User: The target is an OmpA family protein from an unclassified Sphingomonas.

Target sequence: MPGLLLPALIASALVTAAPAQEVQRHSTVYFTPDSVEVVPEAEPALDYVVQAMLAHPEMRARLSGHTDRVGTTDYNLGKSQRMAASVARYLSDHGILPARISTIAYGETRPAVATADGARNPLNRRVEIELIGG

Starting nanobody, numbered sequentially along the chain: QVQLQESGGGLVEAGGSLRLSCLGSGLTVKFEVMGWFRQAPGKEREFVASIVWEDDETNYADSVKGRFTISRDNAKNTVYLQMSSLKPEDTAVYYCAGLTRSSIKVWGQGTQVTVSS

In silico complex, binder last:
């Protein structure tokens, strides 16, 4: 009886990053009404962005901060900047050089859902992330 | 665990009507806003309508204003989309979505609406 053990040929699949043209270029993270901090539930989306940017060193992130229309225009401009800054900090804490990250604040002026002035809509309380280049 | 389930999709002739329903399960979760999005073949998913839970504020995409109405049933954690005067360009997969008070976004699996000319 041949007791020949076949060697286990483990084909090492090379795990390669998705080509740049296949990277998801737009992501959105949402915020609670009382905070400008990234919520834990946003972390998987942000981790995807980090991994894409680490795999493609030429990519830059453009972060756009947005609020709903509750509060003054000046307050919401400042809040949207702090929201974008919180996302930028998450990316830099996970290895993305600050020079690859830009922020802009729109306050309430670029809504995802048009509302009357003073109206709440949680779909507007967000940071949009656009990956550029690569 | 929160789940959203759409129903009411199907095939309808242009000018016809459909009513979509979205039932939320996992009943301890409170939504801050619920709404409908749609995705036509080869296009990006687009906003259709939303309703804010606290004050019932409704908002619509321009392409559906006057034809679609969003509503809800507080007792059943259910959101509806009444669609009237349907056009072939309304053909899409319609997704129910909600944003919880903890800012978790929840999607349903989608329901197909096909409007024949």
């Amino acid at each position: 009886m041949p007791g020949l053990l076949l060697p286990a040929l483990i084909a090492s699949a090379l795990v390669t990053a998705a080509p740049a043209q296949e990277v998801q270029r737009h992501s959105t993270v949402y915020f609670t009404p009382d905070s400008v901090e990234v919520v834990p539930e946003a972390e998987p989306a942000l981790d995807y962005v980090v991994q894409a940017m680490l795999a493609h060193p030429e990519m830059r992130a453009r972060l756009s901060g947005h609020t709903d229309r509750v509060g003054t225009t000046d307050y919401n401009l400042g809040k949207s900047q702090r929201m974008a800054a919180s996302v930028a900090r998450y990316l830099s804490d996970h290895g993305i050089l600050p020079a690859r990250i830009s922020t802009i604040a729109y306050g309430e002026t670029r809504p995802a859902v048009a509302t009357a002035d003073g109206a709440r809509n949680p779909l507007n309380r967000r940071v949009e992330i656009e990956l550029i280049g690569g | 665990q929160v789940q959203l389930q759409e129903s009411g999709g199907g095939l309808v002739e242009a000018g016809g009507s459909l009513r979509l329903s979205c039932l939320g399960s996992g009943l301890t979760v409170k939504f801050e806003v619920m709404g409908w999005f749609r995705q036509a073949p080869g296009k990006e998913r687009e906003f259709v309508a939303s309703i804010v839970w606290e004050d019932d504020e409704t908002n619509y995409a321009d392409s559906v204003k006057g034809r679609f109405t969003i509503s809800r049933d507080n007792a059943k954690n259910t959101v509806y989309l009444q669609m009237s005067s349907l056009k072939p360009e309304d053909t899409a997969v319609y997704y129910c979505a909600g944003l919880t008070r903890s800012s978790i976004k929840v999607w349903g699996q989608g329901t197909q609406v096909t409007v024949s000319s």

Model: Every structure and effect described here is computed by prediction rather than measured.

User: The first variant is S103L. The binder's Ser103, in CDR3, rests against the target's Tyr30 and Phe31 and hydrogen-bonds to the backbone of Phe31 and Thr32. What would you expect this to do to binding?

Model: Probably strengthen it, so it becomes the parent sequence. Leu103 gives up the hydrogen bonds but keeps both aromatic contacts and reaches the target's Val39, suggesting that this patch rewards nonpolar bulk. The binder's Asn59 and Ser102 also gain contacts, with target Thr115 and Glu41 respectively.

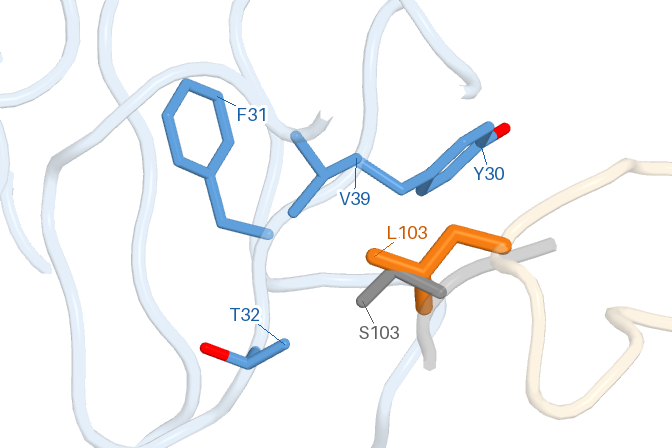
S103L, with the old side chain gray, the new one orange, and target Tyr30, Phe31, Thr32 and Val39 blue. Throughout, dashed lines are the polar contacts of just the one model drawn; some don't hold up in repeat predictions, and the text doesn't count them.

User: In CDR1, Glu32 touches the target's Pro122 and forms a salt bridge with Arg125. Does E32Q weaken or strengthen the grip?

Model: Neither, the predicted grip is essentially unchanged, and the parent sequence stays. Gln32 retains the proline contact without the salt bridge, so that charge pair seems dispensable.

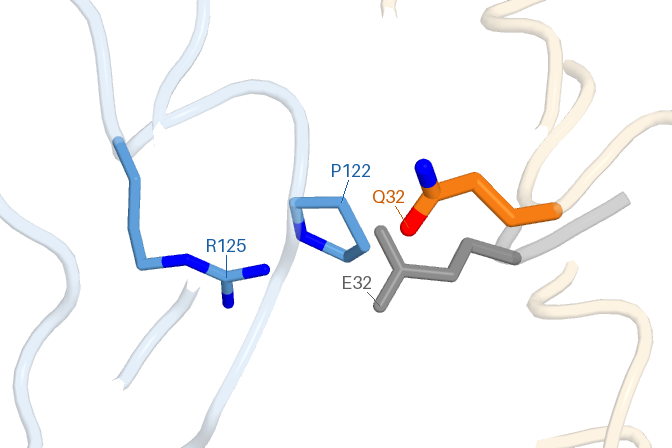
E32Q beside target Pro122 and Arg125.

User: Val52, in CDR2, only grazes the target's Arg120, Asn121 and Pro122. Verdict on V52L?

Model: Beneficial in the prediction, and carried forward. Leu52 settles against Arg120 and Pro122, its extra reach probably closing a gap beside this target loop.

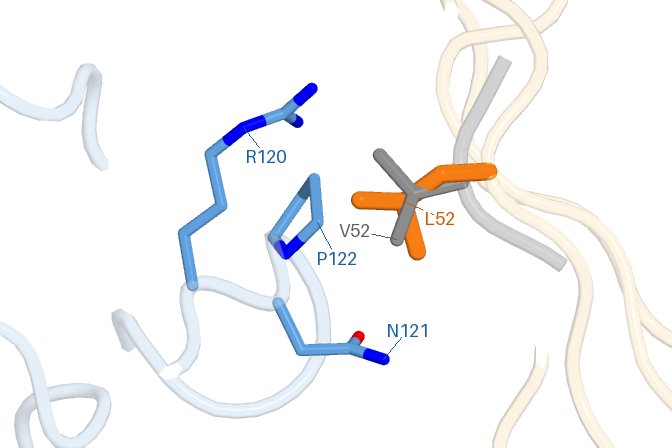
V52L with target Arg120, Asn121 and Pro122.

User: Next come L52Q, L99Y, L103T and I104N together. Leu52 contacts target Arg120 and Pro122. In CDR3, Leu99 meets target Tyr30, Pro122 and Leu123, Leu103 covers Tyr30, Phe31 and Val39, and Ile104 brushes Glu41. How does binding change?

Model: Predicted binding erodes severely, and the swaps are dropped. No reliable bound arrangement emerges. Replacing four aliphatic side chains with more polar ones may undo the hydrophobic packing, but no single swap can be blamed.

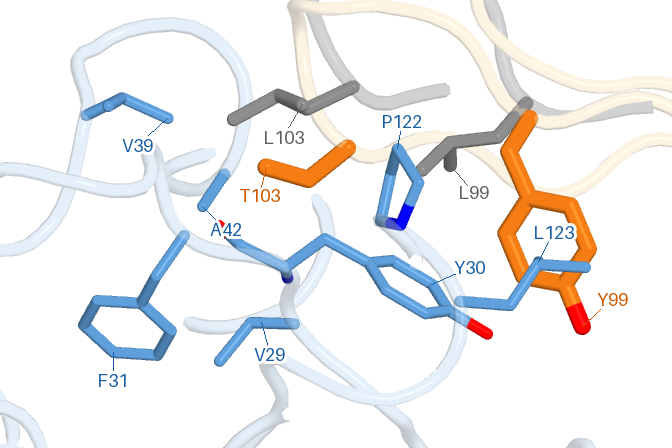
L103T and L99Y laid onto the parent's pose, near target residues including Tyr30, Phe31, Val39, Pro122 and Leu123.

User: Ser50, in CDR2, hydrogen-bonds to the target's Asn121. Rate S50N as positive, negative or null for affinity.

Model: Strongly negative, by prediction, so serine stays. Asn50 still bonds to Asn121, leaving the loss unexplained by the contacts. Its larger amide may fit poorly here.

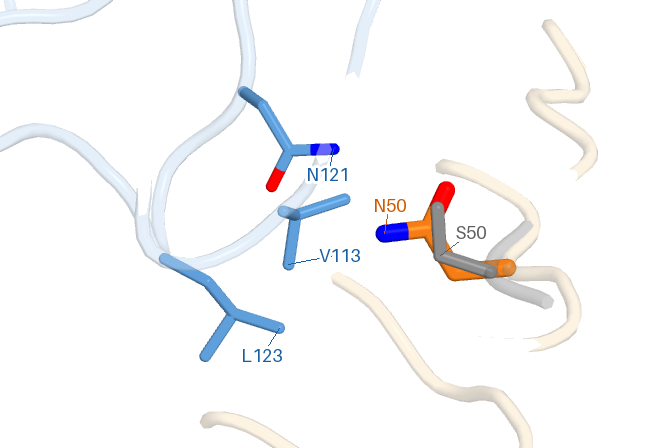
S50N among target Val113, Asn121 and Leu123.

User: L99V shortens the CDR3 leucine lying against target Tyr30, Pro122 and Leu123. What should that do to binding, if anything?

Model: It is expected to weaken it greatly, so Leu99 remains. Val99 touches the same three residues, while the binder's Phe37 and Leu52 gain contacts with target Leu123 and Asn121 respectively. These contacts don't explain the drop, though valine may fill the space less snugly.

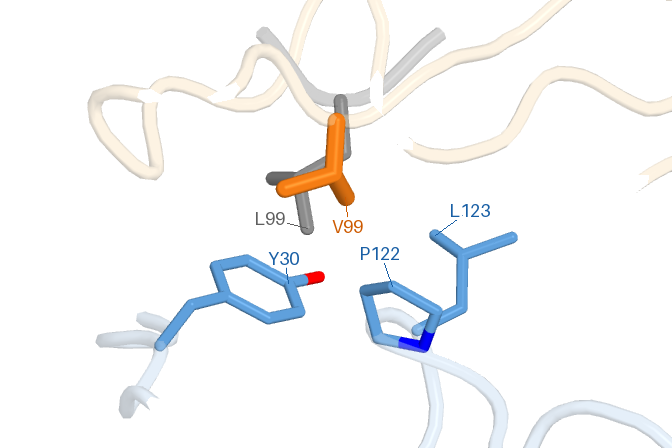
L99V against target Tyr30, Pro122 and Leu123.

User: Another variant combines E32M, L52F, L103F and K105Y. Glu32 contacts target Pro122 and Arg125, Leu52 meets Arg120 and Pro122, and Leu103 covers the Tyr30 patch. In CDR3, Lys105 hydrogen-bonds to target Tyr30 and leans on it and Leu123. Is the grip weaker or stronger?

Model: Far weaker, as modelled, and the parent sequence stands. The binder cannot be placed with confidence. Three new aromatic rings might crowd the interface, but their effects aren't separated from each other or from the methionine's.

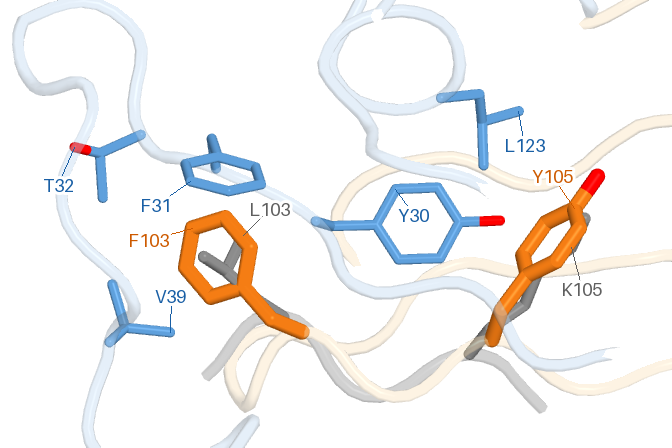
L103F and K105Y with target Tyr30, Phe31, Thr32, Val39 and Leu123.

User: Ser102, in CDR3, makes a glancing contact with the target's Glu41. Verdict on S102T?

Model: Neutral in the prediction, and not kept. Thr102 sits more fully against Glu41, but an extra methyl group apparently offers little beside a charged side chain.

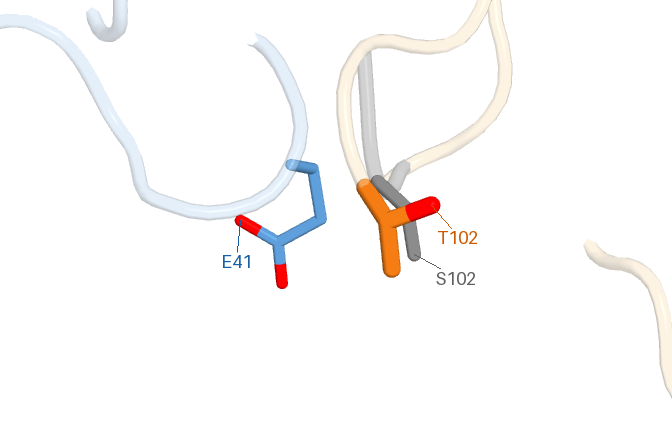
S102T next to target Glu41.

User: Glu54, in CDR2, forms a salt bridge with the target's Arg120. Briefly, how does E54D change binding?

Model: It leaves predicted binding as is, so Glu54 stays. The shorter aspartate hardly reaches Arg120, which suggests that this salt bridge contributes little.

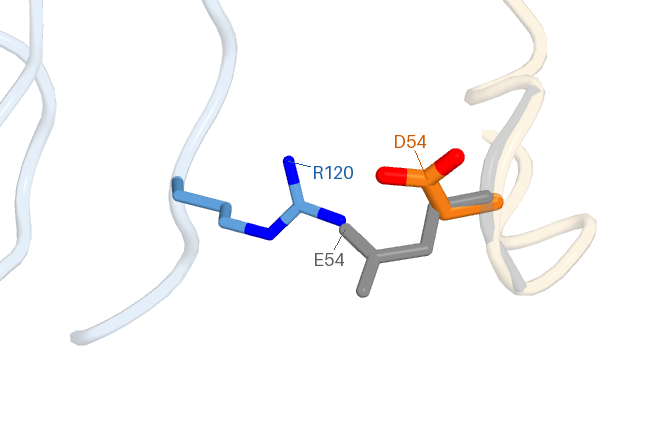
E54D beside target Arg120.

User: The binder's Lys30, in CDR1, has no consistent contact with the target. How do you rate K30T for affinity?

Model: Null, the prediction says, and the parent sequence is unchanged. Thr30 doesn't engage the target either, which probably explains the indifference.

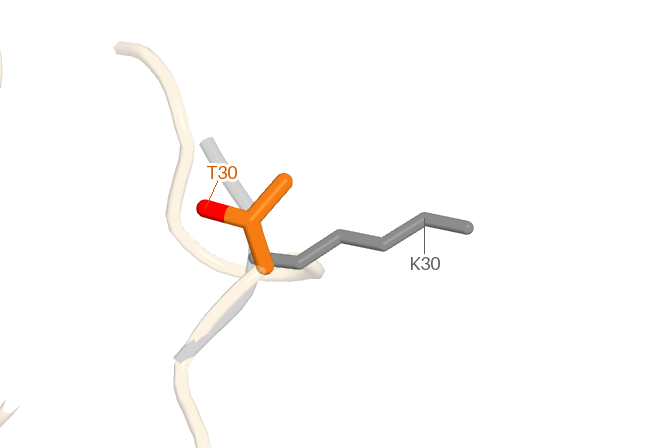
K30T, with no target residue close enough to draw.

User: Val33, in CDR1, nestles against the target's Pro122 and Leu123. What do you expect from V33K?

Model: Much weaker predicted binding, so valine is retained. The variant has no dependable docked position. A long, charged lysine is probably hard to accommodate against two nonpolar residues.

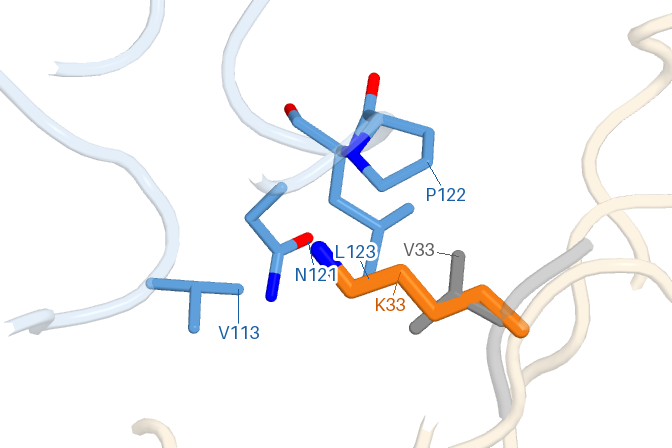
V33K laid onto the parent's pose, with target Val113, Asn121, Pro122 and Leu123.

User: K105A trims the CDR3 lysine that hydrogen-bonds to target Tyr30 and touches Leu123. Does the grip loosen or tighten?

Model: Neither, the computed grip is about the same, and the swap is set aside. Ala105 merely skims Tyr30, so the lysine's bond and packing appear optional.

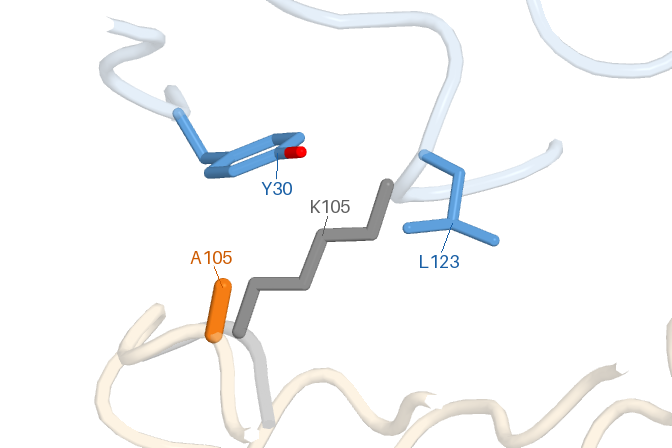
K105A near target Tyr30 and Leu123.

User: Now take E32Q, M34R, S102R and K105P together. Glu32 contacts target Pro122 and Arg125, while its CDR1 neighbor Met34 has no stable target partner. Ser102 brushes target Glu41, and Lys105 engages Tyr30 and Leu123. Verdict?

Model: Predicted to be beneficial, so all four enter the parent sequence. Arg102 lies against Glu41 and forms a salt bridge with it. Gln32 keeps only Pro122, Pro105 keeps only Tyr30, and Arg34 makes no lasting target contact. The binder's Leu52 also slips off Arg120. The new charge pair is a plausible contributor, as is proline stiffening CDR3, but no variant isolates either. E32Q was neutral on its own.

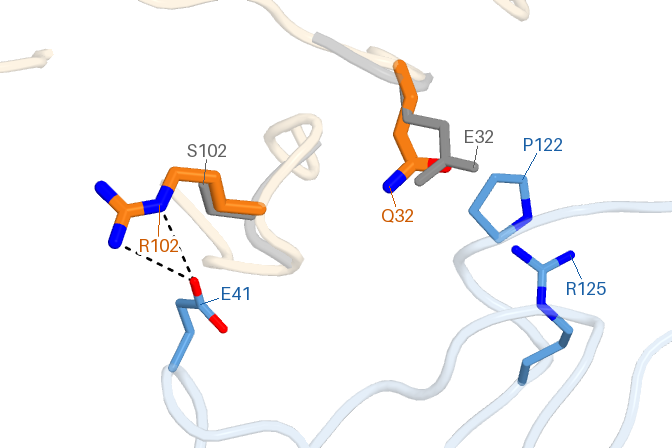
E32Q and S102R with target Glu41, Pro122 and Arg125.

User: The binder's Leu99 now rests on target Tyr30 and Pro122. How does L99D change binding?

Model: It sharply erodes predicted binding and is discarded. No trustworthy pose results, plausibly because burying a carboxylate against those rings is costly. Together with L99V, this suggests that both leucine's shape and its nonpolar character matter.

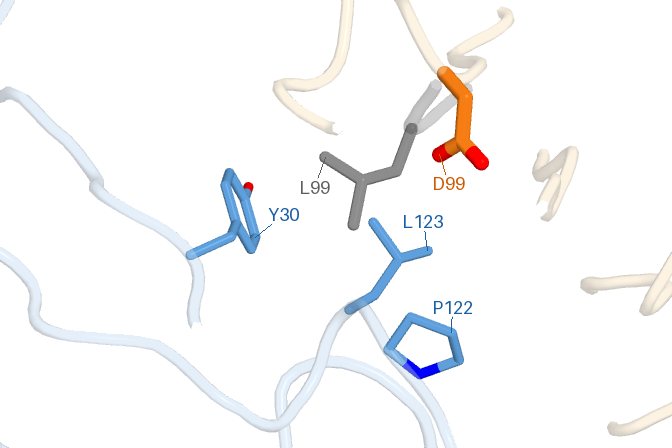
L99D laid onto the parent's pose, beside target Tyr30, Pro122 and Leu123.

User: In the current parent sequence, Ser50 only lightly touches target Val113 and Asn121. Is S50T positive, negative or null for affinity?

Model: Positive, by prediction, and it is kept. Thr50 presses against Val113 and hydrogen-bonds to Asn121, while the binder's Leu52 regains target Arg120. Unlike asparagine, threonine preserves serine's short-reaching hydroxyl, and its added methyl probably suits the neighboring valine.

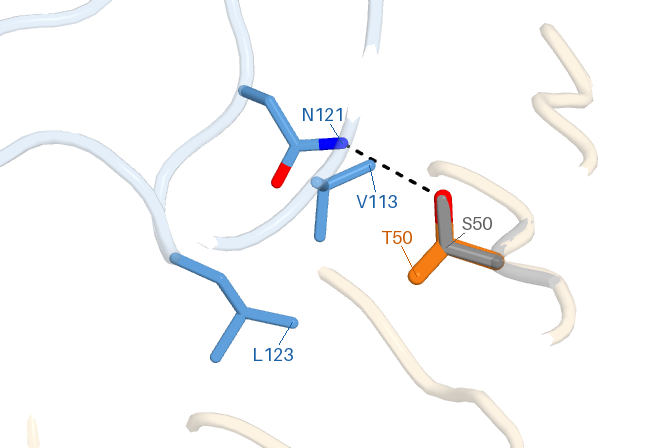
S50T among target Val113, Asn121 and Leu123.

User: Which design is best overall?

Model: The one carrying E32Q, M34R, S50T, V52L, S102R, S103L and K105P. It is predicted to bind far better than the starting nanobody, with a confidently modelled interface.

Final sequence: QVQLQESGGGLVEAGGSLRLSCLGSGLTVKFQVRGWFRQAPGKEREFVATILWEDDETNYADSVKGRFTISRDNAKNTVYLQMSSLKPEDTAVYYCAGLTRRLIPVWGQGTQVTVSS

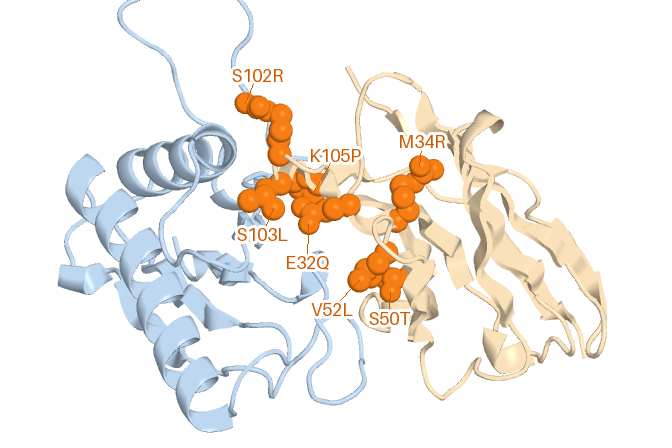
The final complex, with the target pale blue, the binder pale orange, and side chains that differ from the start as orange spheres.

User: What does this target want from a binder?

Model: The predictions favor well-fitted aliphatic side chains on two target patches. The binder's Leu103 covers Tyr30, Phe31 and Val39, its Val33 and Leu52 meet the stretch from Arg120 to Leu123, and its Leu99 spans both patches. Nearby, they favor a small hydroxyl residue at binder position 50, with threonine the best tried, alongside the untested contacts of Phe47 and Asn59 with target Val113.

Arginine at binder position 102 may help by pairing with target Glu41, though it was only tried in combination. The original salt bridges from positions 32 and 54 and the lysine at 105 each look dispensable. The predictions argue against lysine at 33, asparagine at 50, a shorter or charged residue at 99, and making several interface positions polar or aromatic at once.